Q: The target is the phage gp6-like head-tail connector protein from Rhizobiaceae.

Target sequence: MDQTRRFDDLDGGEAAGTARLNLEARMTVLEIVSITSLAMALDTSENANVDHAKGIASLILDTVHHRCRELGMTDEGSQSAHRYADELLSTALLSLYPNG

Starting binder: SSPKEMIKEGLREVVEFEEDVKEIRKELIVRKKILKLALRKAGKKTGLVKFIYLILKAIDEVYDEALEALAELEEEVKEEEAAAQ

Predicted structure:
Amino acid sequence: MDQTRRFDDLDGGEAAGTARLNLEARMTVLEIVSITSLAMALDTSENANVDHAKGIASLILDTVHHRCRELGMTDEGSQSAHRYADELLSTALLSLYPNG
Amino acid sequence: SSPKEMIKEGLREVVEFEEDVKEIRKELIVRKKILKLALRKAGKKTGLVKFIYLILKAIDEVYDEALEALAELEEEVKEEEAAAQ
């Protein structure tokens, strides 16, 4: 089934509409990071350092942006996805490279 | 809109959101399967393993948030029904 989202034509209440927008954003990010993690696991050419990790994080953020546009997400939804992805990636980078 | 039409619209939103949560669950199961495969293939890539566990935790949190959001919507509609009687 295609990536058509039902969330974009529903707005029953401000709180419910916000929750649905955030869920769509997070589902998009989780799809991308899951696929990227598998690709990284299969990649035999690896260089474990902070610069490489930041490069992958940048690639993930670019992919999230592109995917949000493909799905026709609103600017608010796209910003929510980008913020969520940035927080997730920053948490991961800090955990792996706490001194930068 | 009349109170009766507002309640009808709210009930429709609950049904639609219930279906969305079912689809979210199916999609998250697929994402978990992808991550578990990635974990088996990660080997000694310690950073990747930590990232995968972070994502698995995030998946559980998203599903819990979806269920919580649905429960809140259901409660709002029940309160509207009670207020209209």

A: All structures and binding outcomes here are computed predictions, not measurements.

Q: Does the binder edit E27->I strengthen binding to the target?

A: No, predicted binding gets far weaker. E27, in the binder's first helix, rests against target M27. Isoleucine might seem a good partner for methionine, but the mutant cannot be placed reliably on the target, and that contact does not explain why.

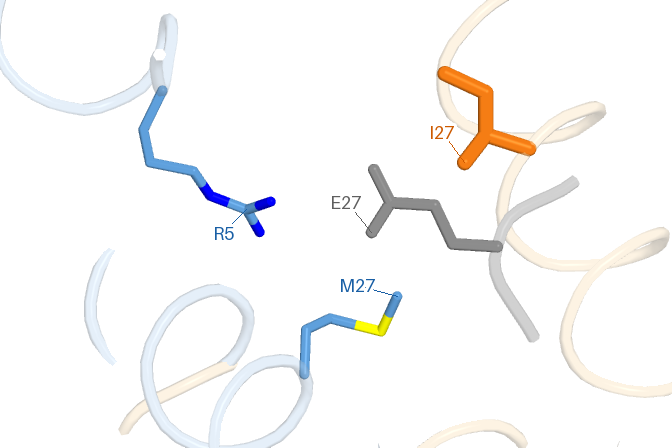
E27->I overlaid on the earlier pose near target R5 and M27, with the old side chain gray, the new one orange and target residues blue. In every panel, a dashed line is a polar contact in that particular model; a bond that most other predictions lack is treated as absent in the text.

Q: Does E16->W strengthen or weaken the complex?

A: It greatly weakens the modelled complex. Binder E16, in the first helix, only grazes target R20, yet with tryptophan no convincing arrangement emerges. Losing a negative charge near that arginine may matter.

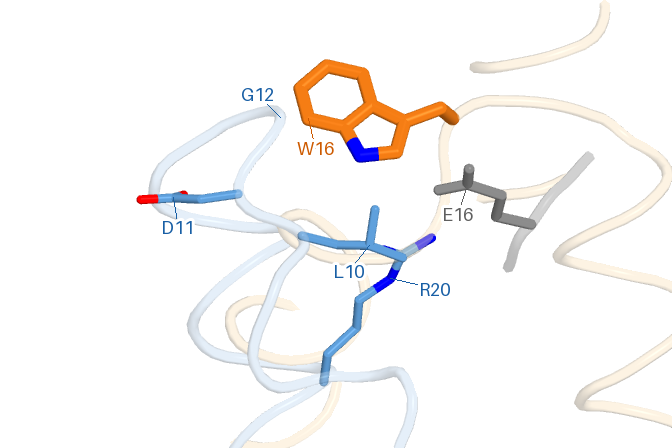
E16->W overlaid on the earlier pose near target L10, D11, G12 and R20.

Q: True or false: compared with the best design so far, E13->D + E19->Q changes binding very little.

A: True, as predicted. In the first helix, binder E13 brushes target G12, G13 and R20, while the shorter aspartate forms a salt bridge with target R5. Binder position 19 makes no lasting contact either way. Neither edit is kept.

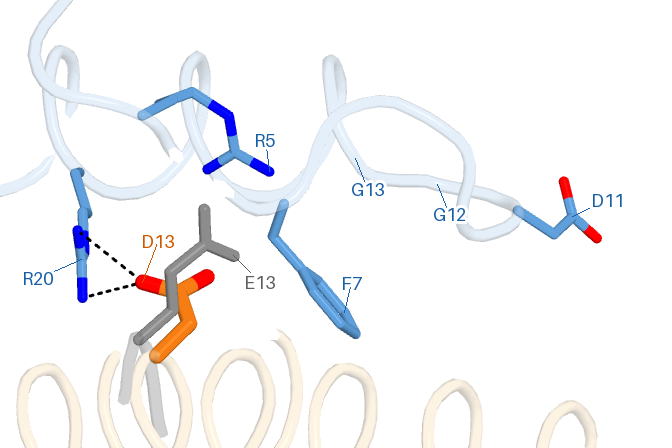
E13->D with target R5, G12, G13 and R20.

Q: Does E16->R + F17->W strengthen binding?

A: No, computed binding gets much weaker. Binder F17, in the first helix, lies against target R20 and L23, and the mutant has no dependable placement. Charge repulsion near target R20 or an oversized ring could be responsible.

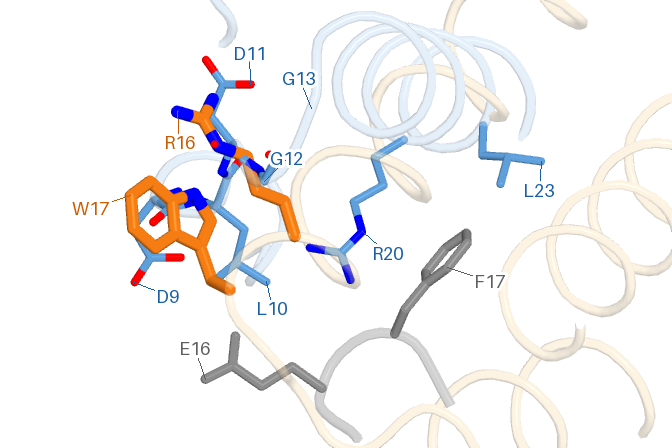
E16->R + F17->W overlaid on the earlier pose near target D11, R20 and L23.

Q: Does L73->V strengthen or weaken the complex?

A: It does neither in the prediction. Binder L73, in the second helix, skims target A16. Valine settles against that alanine without a clear benefit and is not kept.

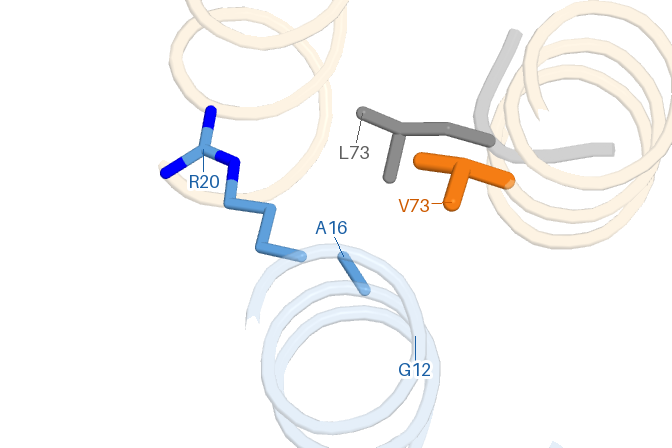
L73->V with target G12, A16 and R20.

Q: True or false: E19->Y + I55->L changes binding very little.

A: False; predicted binding deteriorates sharply. Binder E19 has no steady partner, whereas I55, in the second helix, meets target V33. The mutant's position is uncertain. Leucine's different branching may fit poorly, but the tyrosine cannot be ruled out.

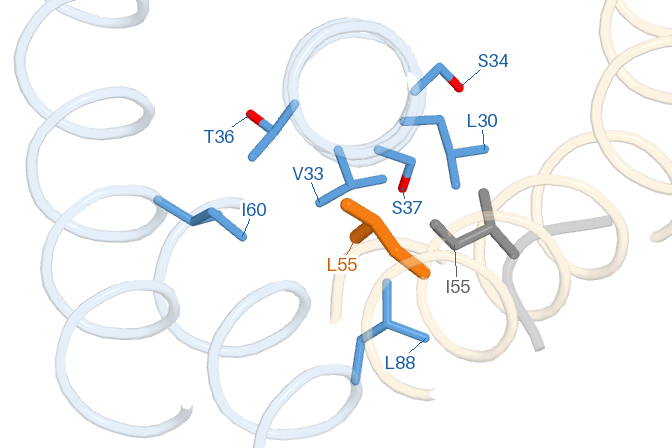
I55->L overlaid on the earlier pose near target L30, V33 and L88.

Q: Does R31->G + L54->K strengthen binding?

A: No, binding is expected to be far weaker. Binder R31, in the first helix, forms a salt bridge with target E31, hydrogen-bonds to the target's M27 backbone and touches its L30 and S34. Binder L54, in the second helix, contacts target L88, T91 and A92. The mutant finds no clear fit. Glycine removes the arginine's side chain and may loosen the helix, though the edits are not separated here.

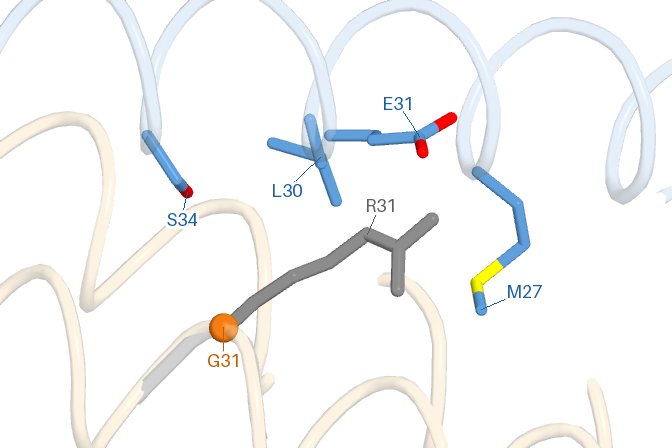
R31->G overlaid on the earlier pose near target M27, L30, E31 and S34.

Q: Does A66->V strengthen or weaken the complex?

A: It severely weakens the predicted complex. Binder A66, in the second helix, sits against target L23. With valine the binder docks unreliably, perhaps because there is no room for a branched side chain.

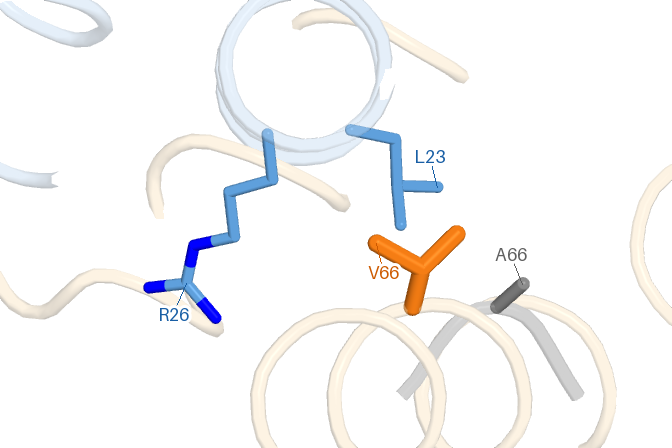
A66->V overlaid on the earlier pose near target L23 and R26.

Q: True or false: E13->R + L35->T changes binding very little.

A: False; modelled binding deteriorates greatly. In the first helix, binder E13 lies near target R20, and binder L35 leans on target S34. The mutant gives no trustworthy complex. Either the reversed charge or the smaller, polar threonine might be the cause.

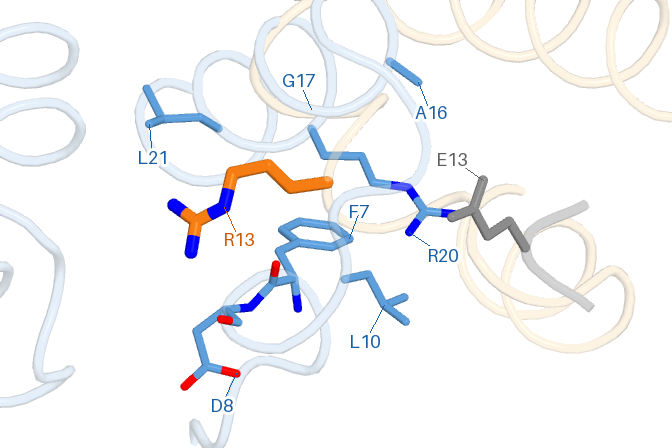
E13->R overlaid on the earlier pose near target F7, D8 and R20.

Q: Does I52->A strengthen binding?

A: No, predicted binding gets far weaker. Binder I52, in the second helix, touches target S37, and alanine leaves the docking unresolved. The lost bulk may support the interface or the binder's own fold. The starting binder remains the best design so far.

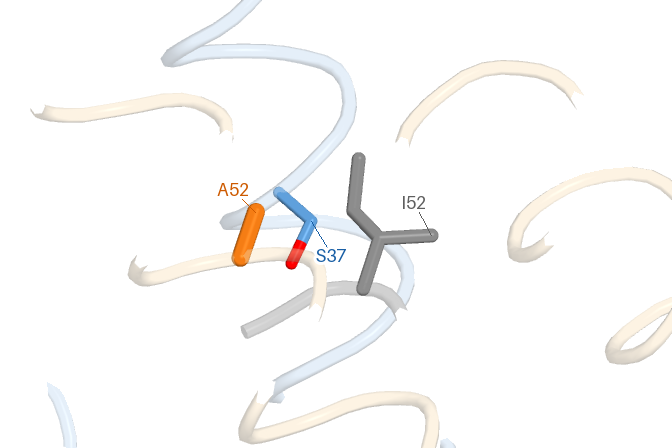
I52->A overlaid on the earlier pose near target S37.

Q: Does G47->R strengthen or weaken the complex?

A: It strengthens the computed complex. Binder G47, early in the second helix, hardly reaches target L96. Arginine hydrogen-bonds to that residue's backbone and lies along target L96 and Y97, so its long chain and polar tip probably both help. Elsewhere, binder R31 gains packing with target M27 and binder I55 with target L88, while binder L54 loses target T91. The edit is carried forward.

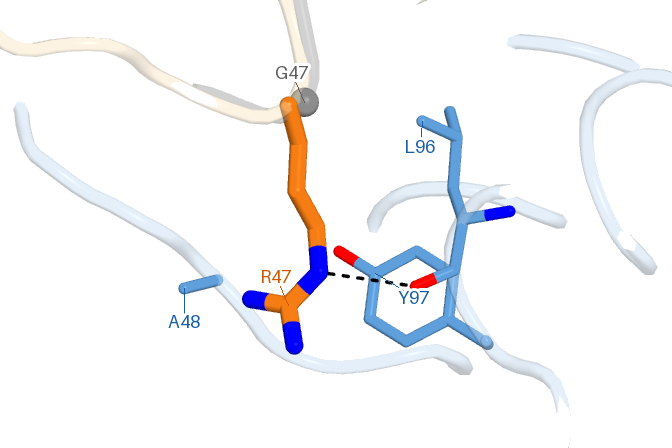
G47->R with target A48, L96 and Y97.

Q: True or false: added to this new best design so far, L73->V changes binding very little.

A: True; predicted binding stays about the same. Valine again turns a glancing touch on target A16 into closer packing, which apparently adds little. It is not kept.

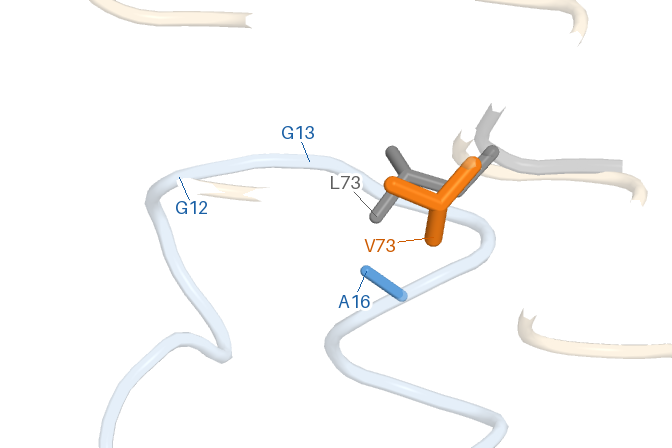
L73->V with target G12, G13 and A16.

Q: Does I34->T + L48->V strengthen binding?

A: Yes, it strengthens predicted binding. In the first helix, binder T34 keeps isoleucine's contacts with target S34 and L38. In the second, binder V48 holds target M40 and A41 but gives up S37. Binder I24 gains target F7 and binder F51 gains target M40, while binder R31, I52 and I55 lose packing with target M27, S37 and L88, respectively. Smaller side chains may let the helices resettle, but neither edit can be credited alone. Both are kept.

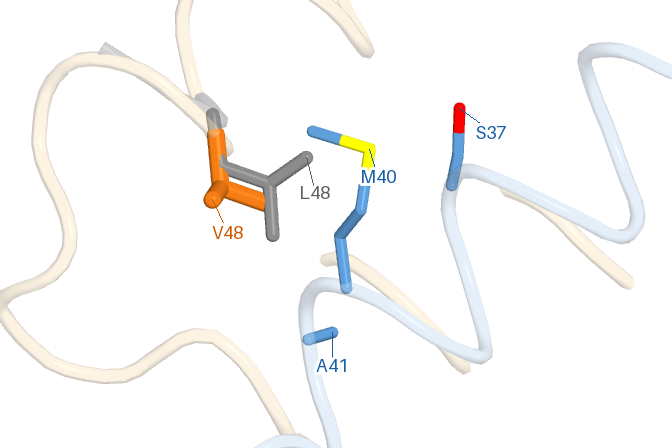
L48->V with target S37, M40 and A41.

Q: Does E79->A strengthen or weaken the complex?

A: It is predicted to do neither. Binder position 79, late in the second helix, has no lasting target contact with either side chain. Binder I24 loses its contact with target F7 at little apparent cost. The edit is dropped.

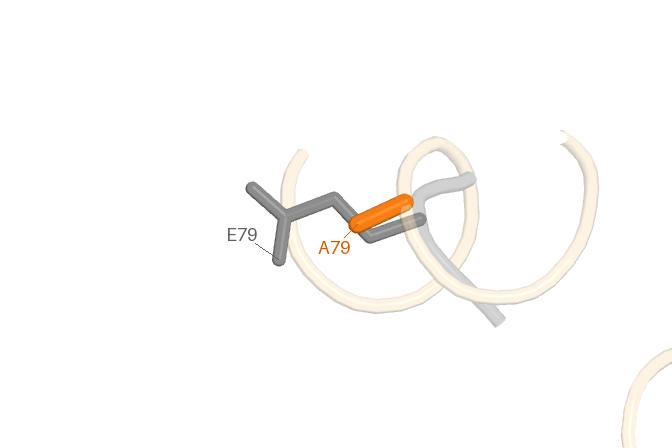
E79->A, with no target residue near enough to show.

Q: True or false: L54->K + L73->V changes binding very little.

A: False; modelled binding improves. Binder L54 lies against target L88, T91 and A92, whereas lysine keeps A92 and hydrogen-bonds to the T91 backbone. Binder V73 just brushes target A16. Binder F51 trades target L89 for V33, binder K45 loses its hydrogen bond to target M40, and binder E27 and R31 come near like charges, target E31 and R6 respectively.

Since L73->V alone makes little difference in earlier designs, lysine is the likelier contributor, which also casts suspicion on glycine in R31->G + L54->K. Both new edits are carried forward.

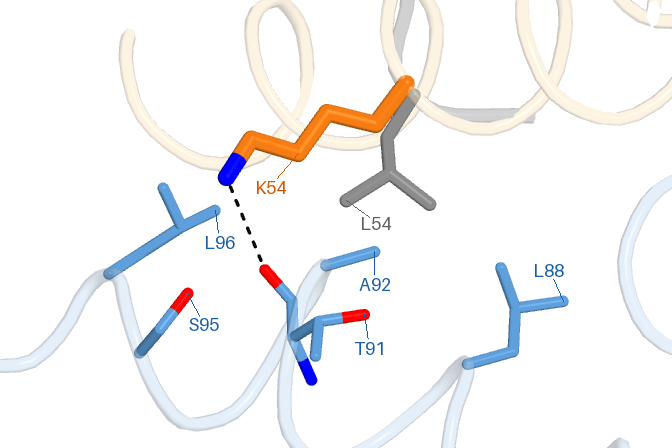
L54->K with target L88, T91 and A92.

Q: Does L35->A + E65->N strengthen binding?

A: No, expected binding gets much weaker. Binder L35 touches target S34, and binder E65, in the second helix, forms a salt bridge with target R26. The mutant has no settled placement, possibly from the lost bulk, the lost charge or both.

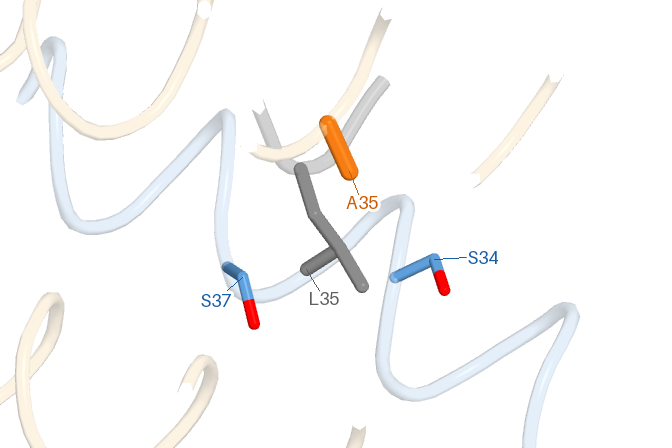
L35->A overlaid on the earlier pose near target S34 and S37.

Q: Does F17->D + A69->K strengthen or weaken the complex?

A: It greatly weakens the predicted complex. Binder F17 rests on target R20 and L23, while binder A69, in the second helix, grazes target A19. No reliable arrangement remains. Replacing a ring with a charge beside leucine seems costly, though the long lysine may also interfere.

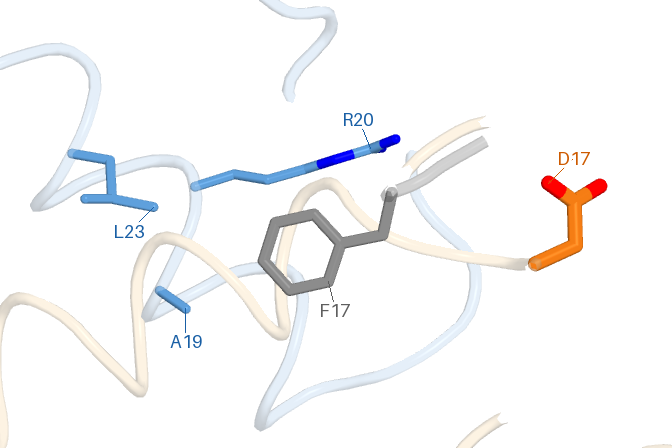
F17->D overlaid on the earlier pose near target A19, R20 and L23.

Q: True or false: E27->Y + R31->H changes binding very little.

A: False; computed binding deteriorates sharply. Binder Y27 still meets target M27 and hydrogen-bonds to target E31, but the glutamate's salt bridge to target R6 is gone. Binder H31 keeps arginine's contacts with target E31 and S34. Binder D20 and I24 lose target F7, and binder F51 trades target L93 for L89. A looser hold on the target's R6 and F7 loop may explain the drop, with neither edit isolated.

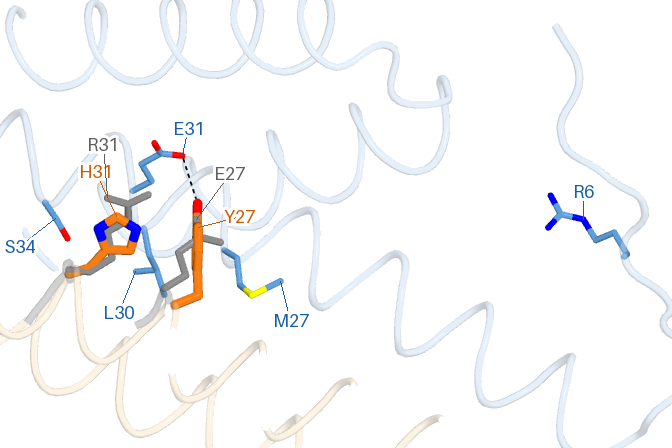
E27->Y + R31->H with target R6, M27, E31 and S34.

Q: Which design is best overall?

A: The one carrying I34->T + G47->R + L48->V + L54->K + L73->V, which is predicted to bind far better than the start.

Its sequence: SSPKEMIKEGLREVVEFEEDVKEIRKELIVRKKTLKLALRKAGKKTRVVKFIYKILKAIDEVYDEALEALAEVEEEVKEEEAAAQ

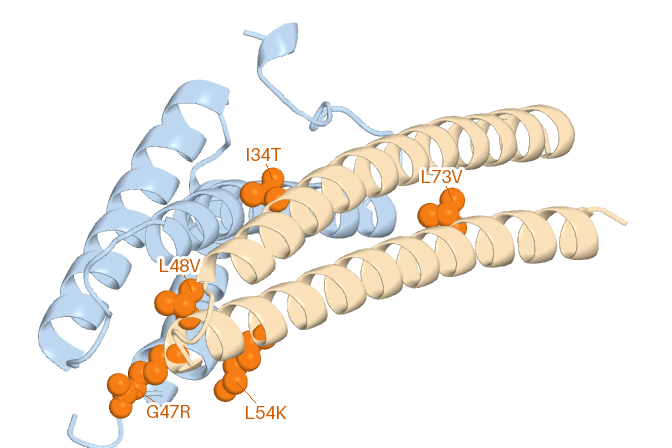
The final complex, with the target pale blue, the binder pale orange and side chains that differ from the start as orange spheres.

Q: What does this target want from a binder?

A: The predictions favor two helices with a largely nonpolar face. Binder F17, I24, L28, I59, V62 and a small A66 cover target L23, M27 and L30. Binder T34, L37 and A38 meet target L38, while binder V48, F51 and I55 cover target V33, M40, A41, L88 and A92.

Around that face, they favor acidic binder residues at 20, 27 and 65, opposite target R20, R6 and R26. They also favor long, basic side chains that hydrogen-bond to the target's backbone: binder K45, K54 and, with the clearest evidence, R47.

They disfavor isoleucine at binder position 27, tryptophan at 16, alanine at 52 and valine at 66. Paired edits suggest, less certainly, preserving binder F17, R31, L35, I55 and E65, while the edits at 73 and 79 appear to matter little.